# Designing a Nanobody Against Ehrlichia CyaY

The target is the iron donor protein CyaY from Ehrlichia.

Target sequence: MSNSLCISDFQSLSYNLLNTLTEMIDKVDIDGVLECENYDGVVKISDSQGNVYVINKHEPSMQIWIASPISGSVRFSYDESSNTWISDKNDELFDFLRSEIRILFDIVI

Starting nanobody, numbered sequentially along its chain: QVQLQESGGGLVQPGGSLRLSCAASGFTFSDNNMYWVRQAPEKGLEWVSTIQADDGTAYYKESVKGRFTVSRDNAKNTLYLQMNSLKPEDAAQYYCATFINSGPHSRTEYRGQGTQVTVSS

Modelled complex:
Amino acid sequence: MSNSLCISDFQSLSYNLLNTLTEMIDKVDIDGVLECENYDGVVKISDSQGNVYVINKHEPSMQIWIASPISGSVRFSYDESSNTWISDKNDELFDFLRSEIRILFDIVI
Amino acid sequence: QVQLQESGGGLVQPGGSLRLSCAASGFTFSDNNMYWVRQAPEKGLEWVSTIQADDGTAYYKESVKGRFTVSRDNAKNTLYLQMNSLKPEDAAQYYCATFINSGPHSRTEYRGQGTQVTVSS
């Protein structure tokens, strides 16, 4: 069984994920070209060109939902065997964001 | 080998229309979300539109919504962008693109060479 997650585990894991994303972007965005907000379970990453990522926890499904300007709506579930967040197309969440952020913002996370 | 080839760009007056095409090969087109991005000189890459593989849902940047229509023909492995009511701000090199997962945690973007859209009075 790949998932025995309870809601309190999800809340802890999702909180850590959202904070980690914010910290990673703040550290690598040396030129300050992105605005990154982390508020009430939602991370919003935007630039001056109108590119916006919205990353939020969705408690009813215990998923992380990403609204990507490139890929549209993508939903990630926590995979306990790998300790990573995985989409239905087998994308790992950080790999997914890294590949798109590299293209749109020329930033490596 | 993954290949994407855009066509249909050109010069048009403000308010005019163009239809871009993107011929795809080397991957299972019907399984992959496809998107359009554009780049004006000395500007960053700008997402324009995405069409999903699963249900054909289309998403648009707000500034093009109602003017642009993305579509796909899975039988012809072709992505389209119908651009109406073109404005000078739409002038850019337009690229079609996709991400392909070539293995666990391996995700690669493929993008064509682009086609130029110029809007001038």
């Amino acid at each position: 069984m790949s998932n025995s997650l309870c809601i309190s585990d999800f809340q802890s894991l999702s909180y850590n994920l959202l904070n980690t994303l914010t910290e990673m972007i703040d550290k690598v965005d040396i030129d300050g070209v992105l605005e990154c907000e982390n508020y009430d379970g939602v991370v919003k990453i935007s630039d001056s060109q109108g590119n916006v990522y919205v990353i939020n926890k969705h408690e009813p499904s215990m998923q992380i939902w990403i609204a990507s300007p490139i890929s549209g709506s993508v939903r990630f579930s926590y995979d306990e065997s790998s300790n990573t967040w995985i989409s239905d197309k087998n994308d790992e969440l950080f790999d997914f964001l890294r590949s798109e952020i590299r293209i749109l913002f020329d930033i490596v996370i | 080998q993954v290949q994407l080839q855009e066509s249909g760009g050109g010069l048009v007056q403000p308010g005019g229309s163009l239809r871009l095409s993107c011929a795809a090969s080397g991957f299972t087109f019907s399984d992959n979300n496809m998107y359009w991005v554009r780049q004006a000189p000395e500007k960053g890459l700008e997402w324009v539109s995405t069409i999903q593989a699963d249900d054909g849902t289309a998403y648009y940047k707000e500034s093009v919504k109602g003017r642009f229509t993305v579509s796909r023909d899975n039988a012809k492995n072709t992505l389209y962008l119908q651009m109406n009511s073109l404005k000078p701000e739409d002038a850019a090199q337009y690229y079609c693109a996709t991400f392909i997962n070539s293995g666990p945690h391996s995700r690669t973007e493929y993008r064509g060479q682009g086609t130029q859209v110029t809007v001038s009075s």

Every structure and effect reported here rests on computational prediction, not on measurement.

## The CDR3 loop

Round 1 combines two mutations in the binder's CDR3, Phe99→His and Glu109→Trp. The variant is predicted to be a far weaker binder than the starting design. Phe99 normally lies against target Ile70, Ser99, Glu100 and Ile103, while Glu109 also touches target Ile103. With both replaced, the binder cannot be placed reliably, and the two effects cannot be separated. The starting design remains the parent sequence, the best design so far and the basis for the next variant.

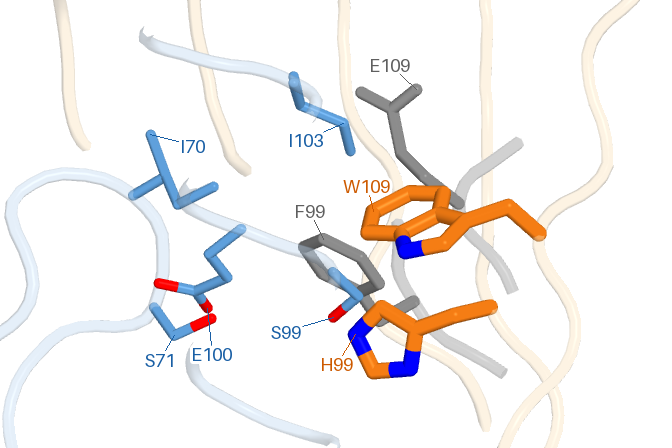
Phe99→His and Glu109→Trp, with old side chains in gray, new ones in orange, and target Ile70, Ser71, Ser99, Glu100 and Ile103 in blue. Only one of the repeated predictions is pictured each time, with dashes for its possible hydrogen bonds; a bond that most other predictions lack is treated as absent in the text.

After Phe99→Asp in round 2, the binder shows a large predicted loss in affinity. No dependable bound arrangement emerges. Aspartate probably cannot cover the target's isoleucines as the ring does, and it would bring a negative charge close to target Glu100. The parent keeps Phe99.

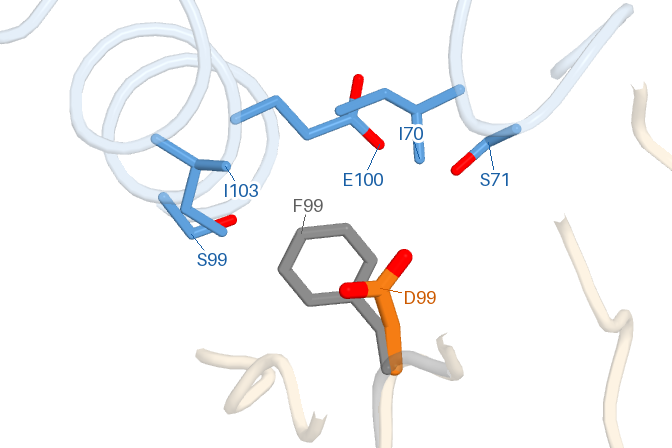
Phe99→Asp, overlaid on the parent's pose, with target Ile70, Ser99, Glu100 and Ile103.

For Arg107→Met in round 3, predicted binding is far lower. This CDR3 arginine forms salt bridges with target Asp91 and Glu100, hydrogen bonds to target Ser71 and Ser99, and rests against target Asp91 and Phe96. Methionine is long and flexible but lacks the charged, hydrogen-donating tip, which may be why the variant has no well-defined position on the target. It is discarded.

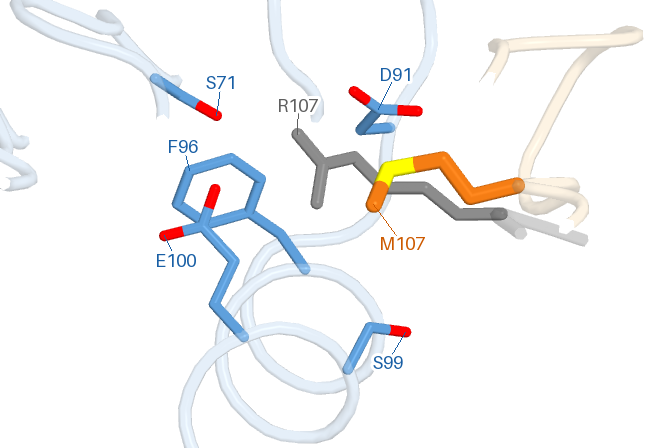
Arg107→Met among target Ser71, Asp91, Phe96, Ser99 and Glu100.

Round 4 modifies the binder through Phe99→Arg, and its predicted affinity falls sharply. A positive charge might seem to suit nearby target Glu100, but the complex becomes uncertain and the mutation is dropped. Since both charges fare badly here, the ring's nonpolar contact with target Ile70 and Ile103 appears to matter more than charge pairing.

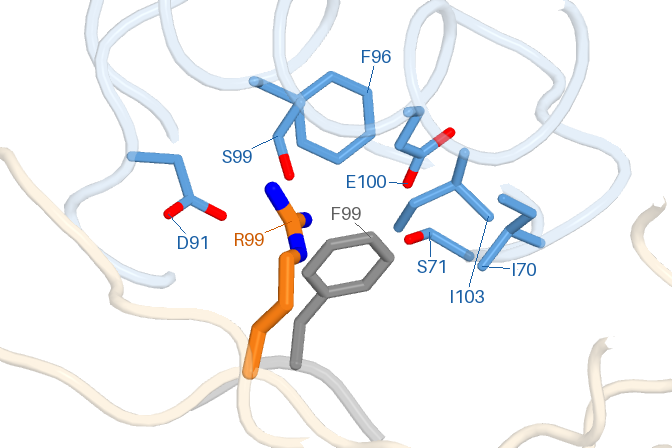
Phe99→Arg with target Ile70, Asp91, Phe96, Glu100 and Ile103.

In round 5, the CDR3 variant Asn101→Thr is predicted to be about as effective a binder as the parent sequence. Asparagine hydrogen bonds to the backbone of target Lys89 and Asn90 and to target Asp91. Threonine gives up the backbone bonds but keeps a bond to Asp91 and fits against it, which may compensate. The parent is unchanged.

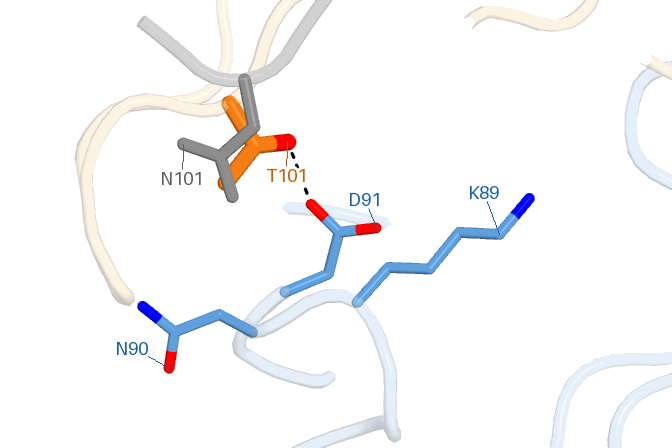
Asn101→Thr beside target Lys89, Asn90 and Asp91.

After Arg107→Val in round 6, the binder is expected to lose much of its affinity. Its placement is again unreliable. Short, uncharged valine cannot reproduce the salt bridges to target Asp91 and Glu100. Together with methionine, it suggests that hydrophobic bulk cannot stand in for this polar network, and Arg107 stays.

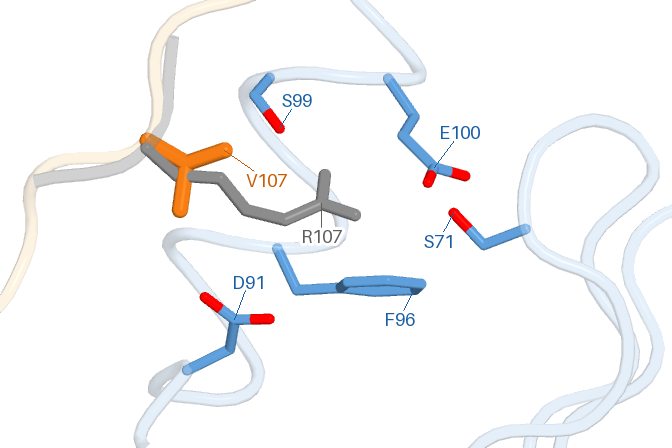
Arg107→Val, overlaid on the parent's pose, with target Ser71, Asp91, Phe96, Ser99 and Glu100.

## The target loops around Ile70 and Asp91

For Asn33→Gln in CDR1, tested in round 7, predicted binding is essentially steady. Asparagine only grazes target Ser71 and Lys89. The longer glutamine hydrogen bonds to the backbone of target Ile70 and leans on Ser71, while binder Gln52 gains a bond to that serine's backbone. These additions bring no evident benefit, perhaps because polar groups must give up water to make them. The mutation is not carried forward.

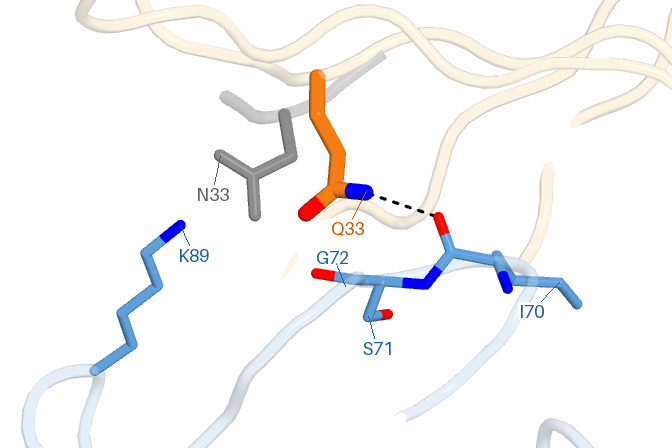
Asn33→Gln near target Ile70, Ser71, Gly72 and Lys89.

Round 8 introduces Tyr59→Leu in CDR2 together with Asn101→Lys in CDR3, and predicted affinity rises. Tyrosine lies against target Gly72, which leucine hardly reaches. Lysine preserves the hydrogen bonds to the backbone of target Lys89 and Asn90 and replaces the hydrogen bond to target Asp91 with a salt bridge. Meanwhile, binder His105 loses its bond to target Asp95, and binder Arg107 loses its bond to target Ser71 and its salt bridge to Asp91.

A positive charge facing this acidic residue is a plausible source of the gain, but neither mutation is tested alone. Both enter the parent sequence.

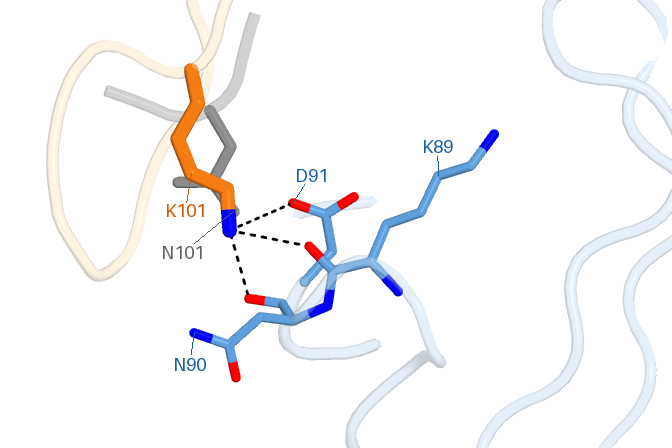
Asn101→Lys beside target Lys89, Asn90 and Asp91.

In round 9, Thr50→Trp in CDR2 is predicted to make a far weaker binder than the new parent. Threonine hydrogen bonds to the backbone of target Pro69 and Ile70 and nestles against Ile70. Tryptophan removes the hydroxyl and is probably too bulky for so close an approach. No convincing complex results, and Thr50 is retained.

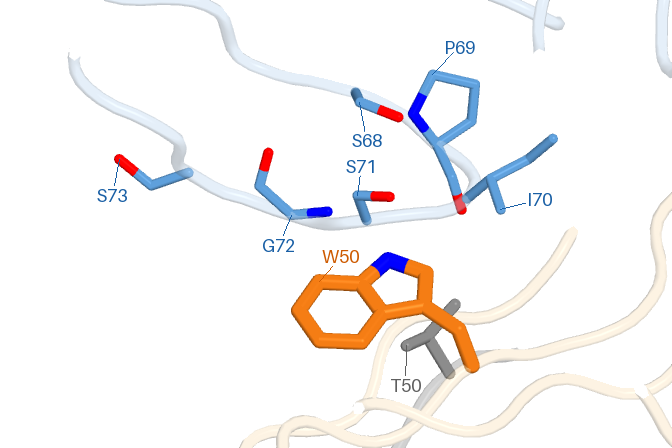
Thr50→Trp with the target segment from Ser68 to Ser73.

## The helix at target Ile103 and the contact with target Lys89

After Glu109→Asp in round 10, the binder shows a predicted loss in affinity. The shorter side chain exchanges contact with target Ile103 for a salt bridge to target Arg102, and binder Arg107 regains its bridge to target Asp91. However, binder framework residues Leu45 and Trp47 lose their backbone hydrogen bonds to target Asn51, and Trp47 loses its bond to the backbone of target Pro69. These losses seem to outweigh the new charge pairs, and the mutation is set aside.

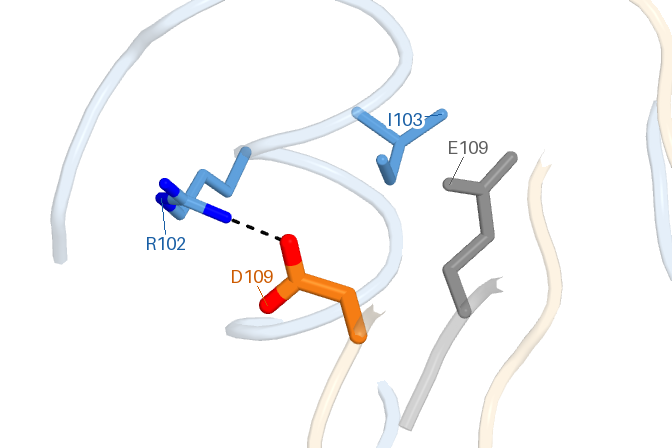
Glu109→Asp next to target Arg102 and Ile103.

For Glu109→Met in round 11, computed binding is far lower. Methionine might be expected to suit target Ile103, yet the binder no longer takes up a clear position. Glutamate's contact with that isoleucine does not explain so large an effect. The parent keeps Glu109.

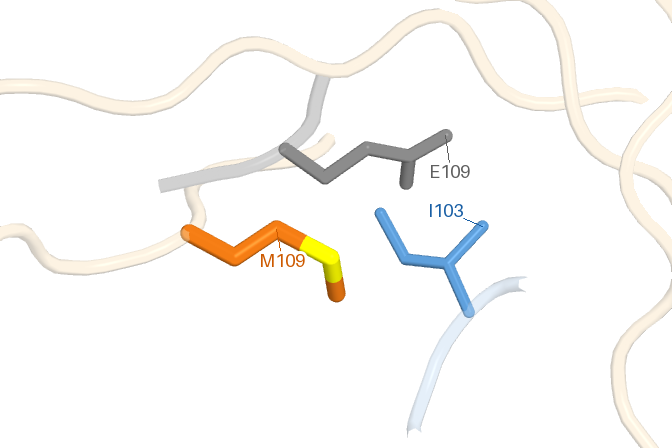
Glu109→Met next to target Ile103.

Round 12 alters CDR2 through Asp54→Gln, and predicted affinity falls. Aspartate forms a salt bridge with target Lys89, whereas neutral glutamine only brushes it. Binder Arg107 recovers its hydrogen bond to target Ser71, but this apparently does not repay the lost charge pair. Asp54 stays.

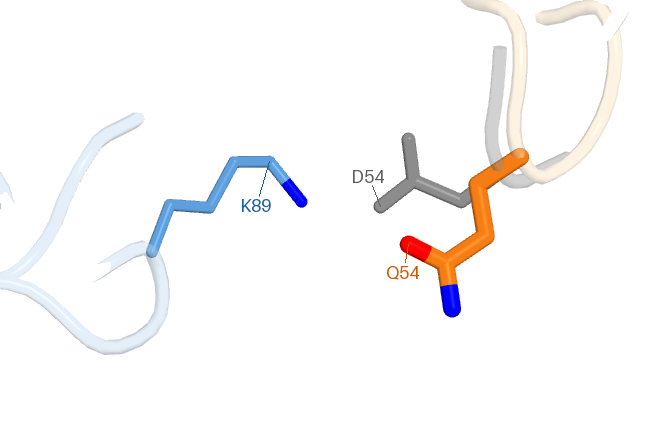
Asp54→Gln beside target Lys89.

In round 13, the single variant Phe99→His is predicted to be a far weaker binder than the parent sequence. Phenylalanine here contacts target Ile70, Ser99, Glu100 and Ile103, while histidine leaves the complex unresolved. The mutation is therefore damaging in this parent without its partner from round 1, and it is rejected. A ring alone seems insufficient if it is polar.

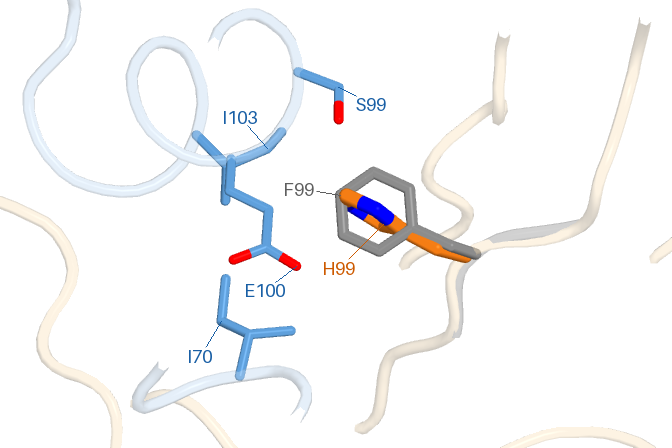
Phe99→His, overlaid on the parent's pose, with target Ile70, Ser99, Glu100 and Ile103.

## CDR2 and the target loop from Pro69 to Gly72

After Gln52→Leu in round 14, the binder shows a large predicted gain in affinity. Glutamine hydrogen bonds to the backbone of target Ser71, whereas leucine makes only glancing contact with target Ser71 and Gly72. Elsewhere, binder Arg107 gains a bond to the backbone of target Phe96.

Leucine's own contacts do not account for the gain. It may spare the cost of stripping water from an amide, or let neighboring residues settle more favorably. Leu52 joins the parent sequence.

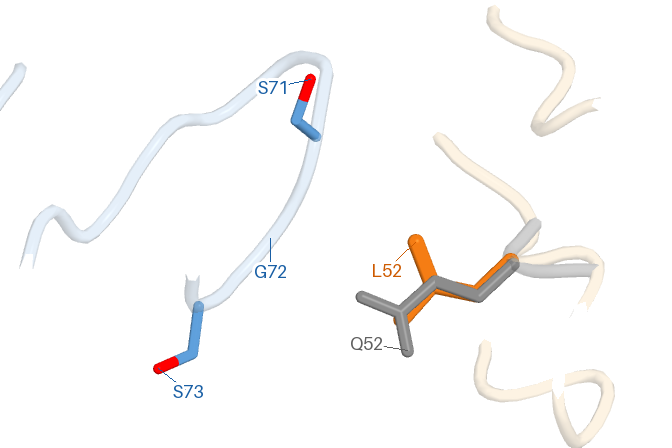
Gln52→Leu near target Ser71, Gly72 and Ser73.

For Thr50→Met in round 15, predicted binding is far lower. Methionine cannot supply threonine's hydrogen bonds to the backbone of target Pro69 and Ile70, and the variant has no trustworthy bound structure. A flexible replacement thus fares badly, as rigid tryptophan does, suggesting a need for small size, a hydroxyl or both. Thr50 remains.

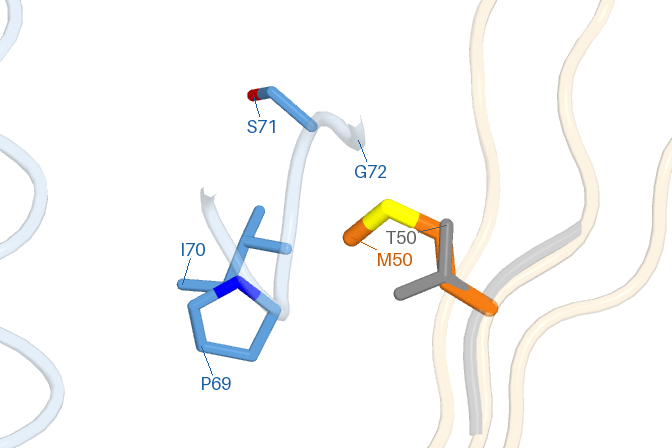
Thr50→Met, overlaid on the parent's pose, with target Pro69, Ile70, Ser71 and Gly72.

Round 16 modifies the binder through Leu52→His, and its predicted affinity drops steeply. Both side chains only skim target Ser71 and Gly72, so the visible differences lie elsewhere. Binder Gly44 and Trp47 lose backbone hydrogen bonds to target Gln49 and Asn51, respectively, and binder Arg107 loses its bond to the backbone of target Phe96. Position 52 may influence how the whole binder sits, with leucine suiting it better than either polar residue. Leu52 is kept.

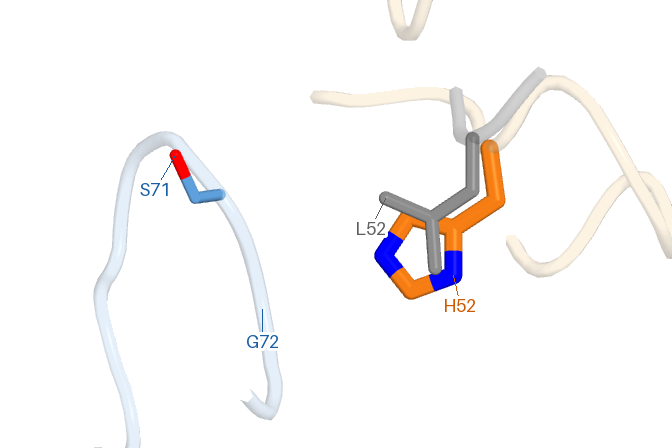
Leu52→His near target Ser71 and Gly72.

## CDR3 along the target's Asn90 loop and adjoining helix

In round 17, the variant His105→Thr is predicted to bind about as well as the parent sequence. Histidine hydrogen bonds to the backbone of target Asn90, while threonine simply rests against that residue. This particular bond appears dispensable, but the exchange offers no advantage and is not adopted.

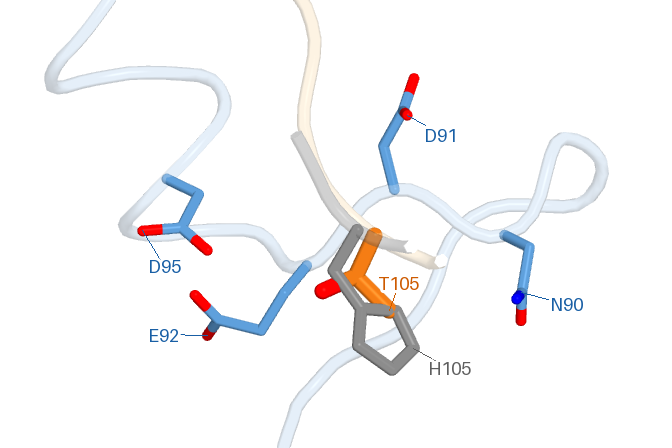
His105→Thr with target Asn90, Asp91, Glu92 and Asp95.

After Lys101→His in round 18, the binder shows a large predicted loss in affinity. Histidine keeps the bond to the backbone of target Lys89, but makes a hydrogen bond to target Asp91 in place of the salt bridge. Binder His105 gains contact with target Ile86 and a backbone bond with target Glu92, while binder Gly44 loses its bond to target Gln49. Histidine is mostly uncharged at neutral pH, so the result suggests that lysine's charge matters here. Lys101 stays.

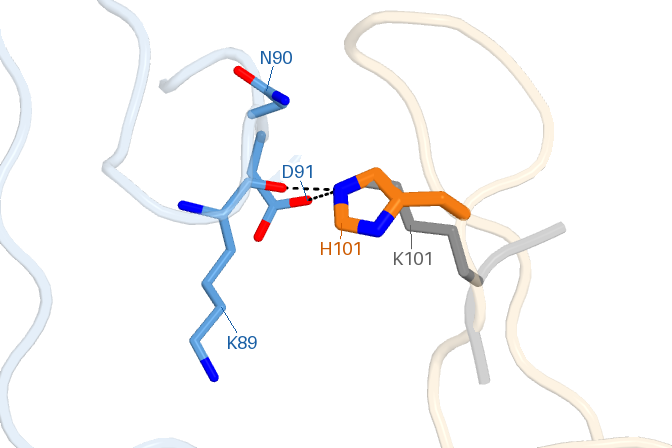
Lys101→His beside target Lys89, Asn90 and Asp91.

For Phe99→Ile in round 19, predicted binding is higher. In this parent the ring touches target Ile70, Ser99 and Glu100, whereas isoleucine fits against Glu100 and Ile103 on the target helix. Binder Leu45 shifts from target Ile103 to Leu104, binder Glu46 meets target Gln49, and binder Arg107 regains its salt bridge to target Asp91. Binder Pro104 and His105 lose hydrogen bonds with target Asn90.

Given the results for aspartate, arginine and histidine, this position seems to require hydrophobicity but not an aromatic ring. Ile99 is carried forward.

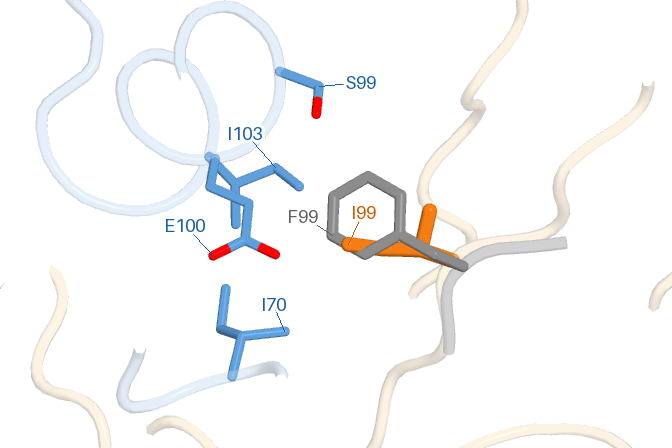
Phe99→Ile with target Ile70, Ser99, Glu100 and Ile103.

## The whole interface

The best design carries Gln52→Leu, Tyr59→Leu, Phe99→Ile and Asn101→Lys. It is predicted to bind far more strongly than the starting nanobody, and its interface is modelled with confidence.

Final sequence: QVQLQESGGGLVQPGGSLRLSCAASGFTFSDNNMYWVRQAPEKGLEWVSTILADDGTALYKESVKGRFTVSRDNAKNTLYLQMNSLKPEDAAQYYCATIIKSGPHSRTEYRGQGTQVTVSS

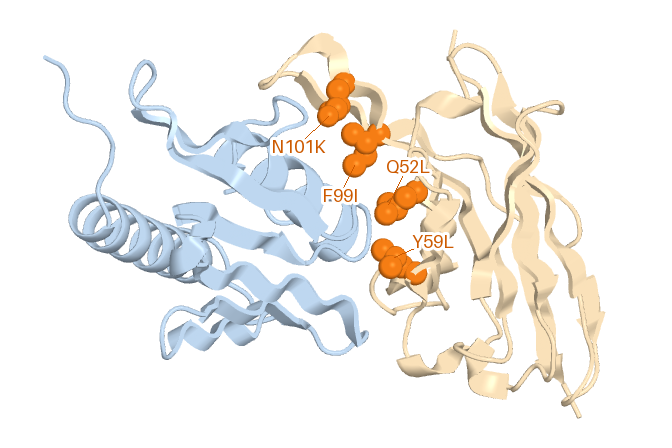
The final complex, with the target in pale blue, the binder in pale orange, and side chains that differ from the start as orange spheres.

In the binder's CDR3, the predictions favor a hydrophobic side chain at position 99 against the target helix, with isoleucine ahead of phenylalanine. They also favor positive charges facing the target's acidic residues: Lys101 for target Asp91, and Arg107 for target Asp91 and Glu100. Glutamate is the best residue tried at binder position 109, although the reason is unclear.

In CDR2, the predictions favor small, hydroxyl-bearing Thr50 against the backbone of target Pro69 and Ile70, nonpolar leucine at position 52, and acidic Asp54 opposite target Lys89. The backbone hydrogen bonds from binder Gly44, Leu45 and Trp47 to target Gln49 and Asn51 also appear worth preserving, since several variants with lower predicted affinity lose some of them. Binder positions 33 and 105 tolerate the substitutions tried, and the separate contribution of Leu59 is unknown.

The changes to avoid in the binder, according to the predictions, are polar or charged residues at 99, large ones at 50, histidine at 52, and removal of the charge at 54, 101, 107 or 109. An added hydrogen bond or salt bridge is no guarantee of a predicted gain, so each should be weighed against what the rest of the interface gives up.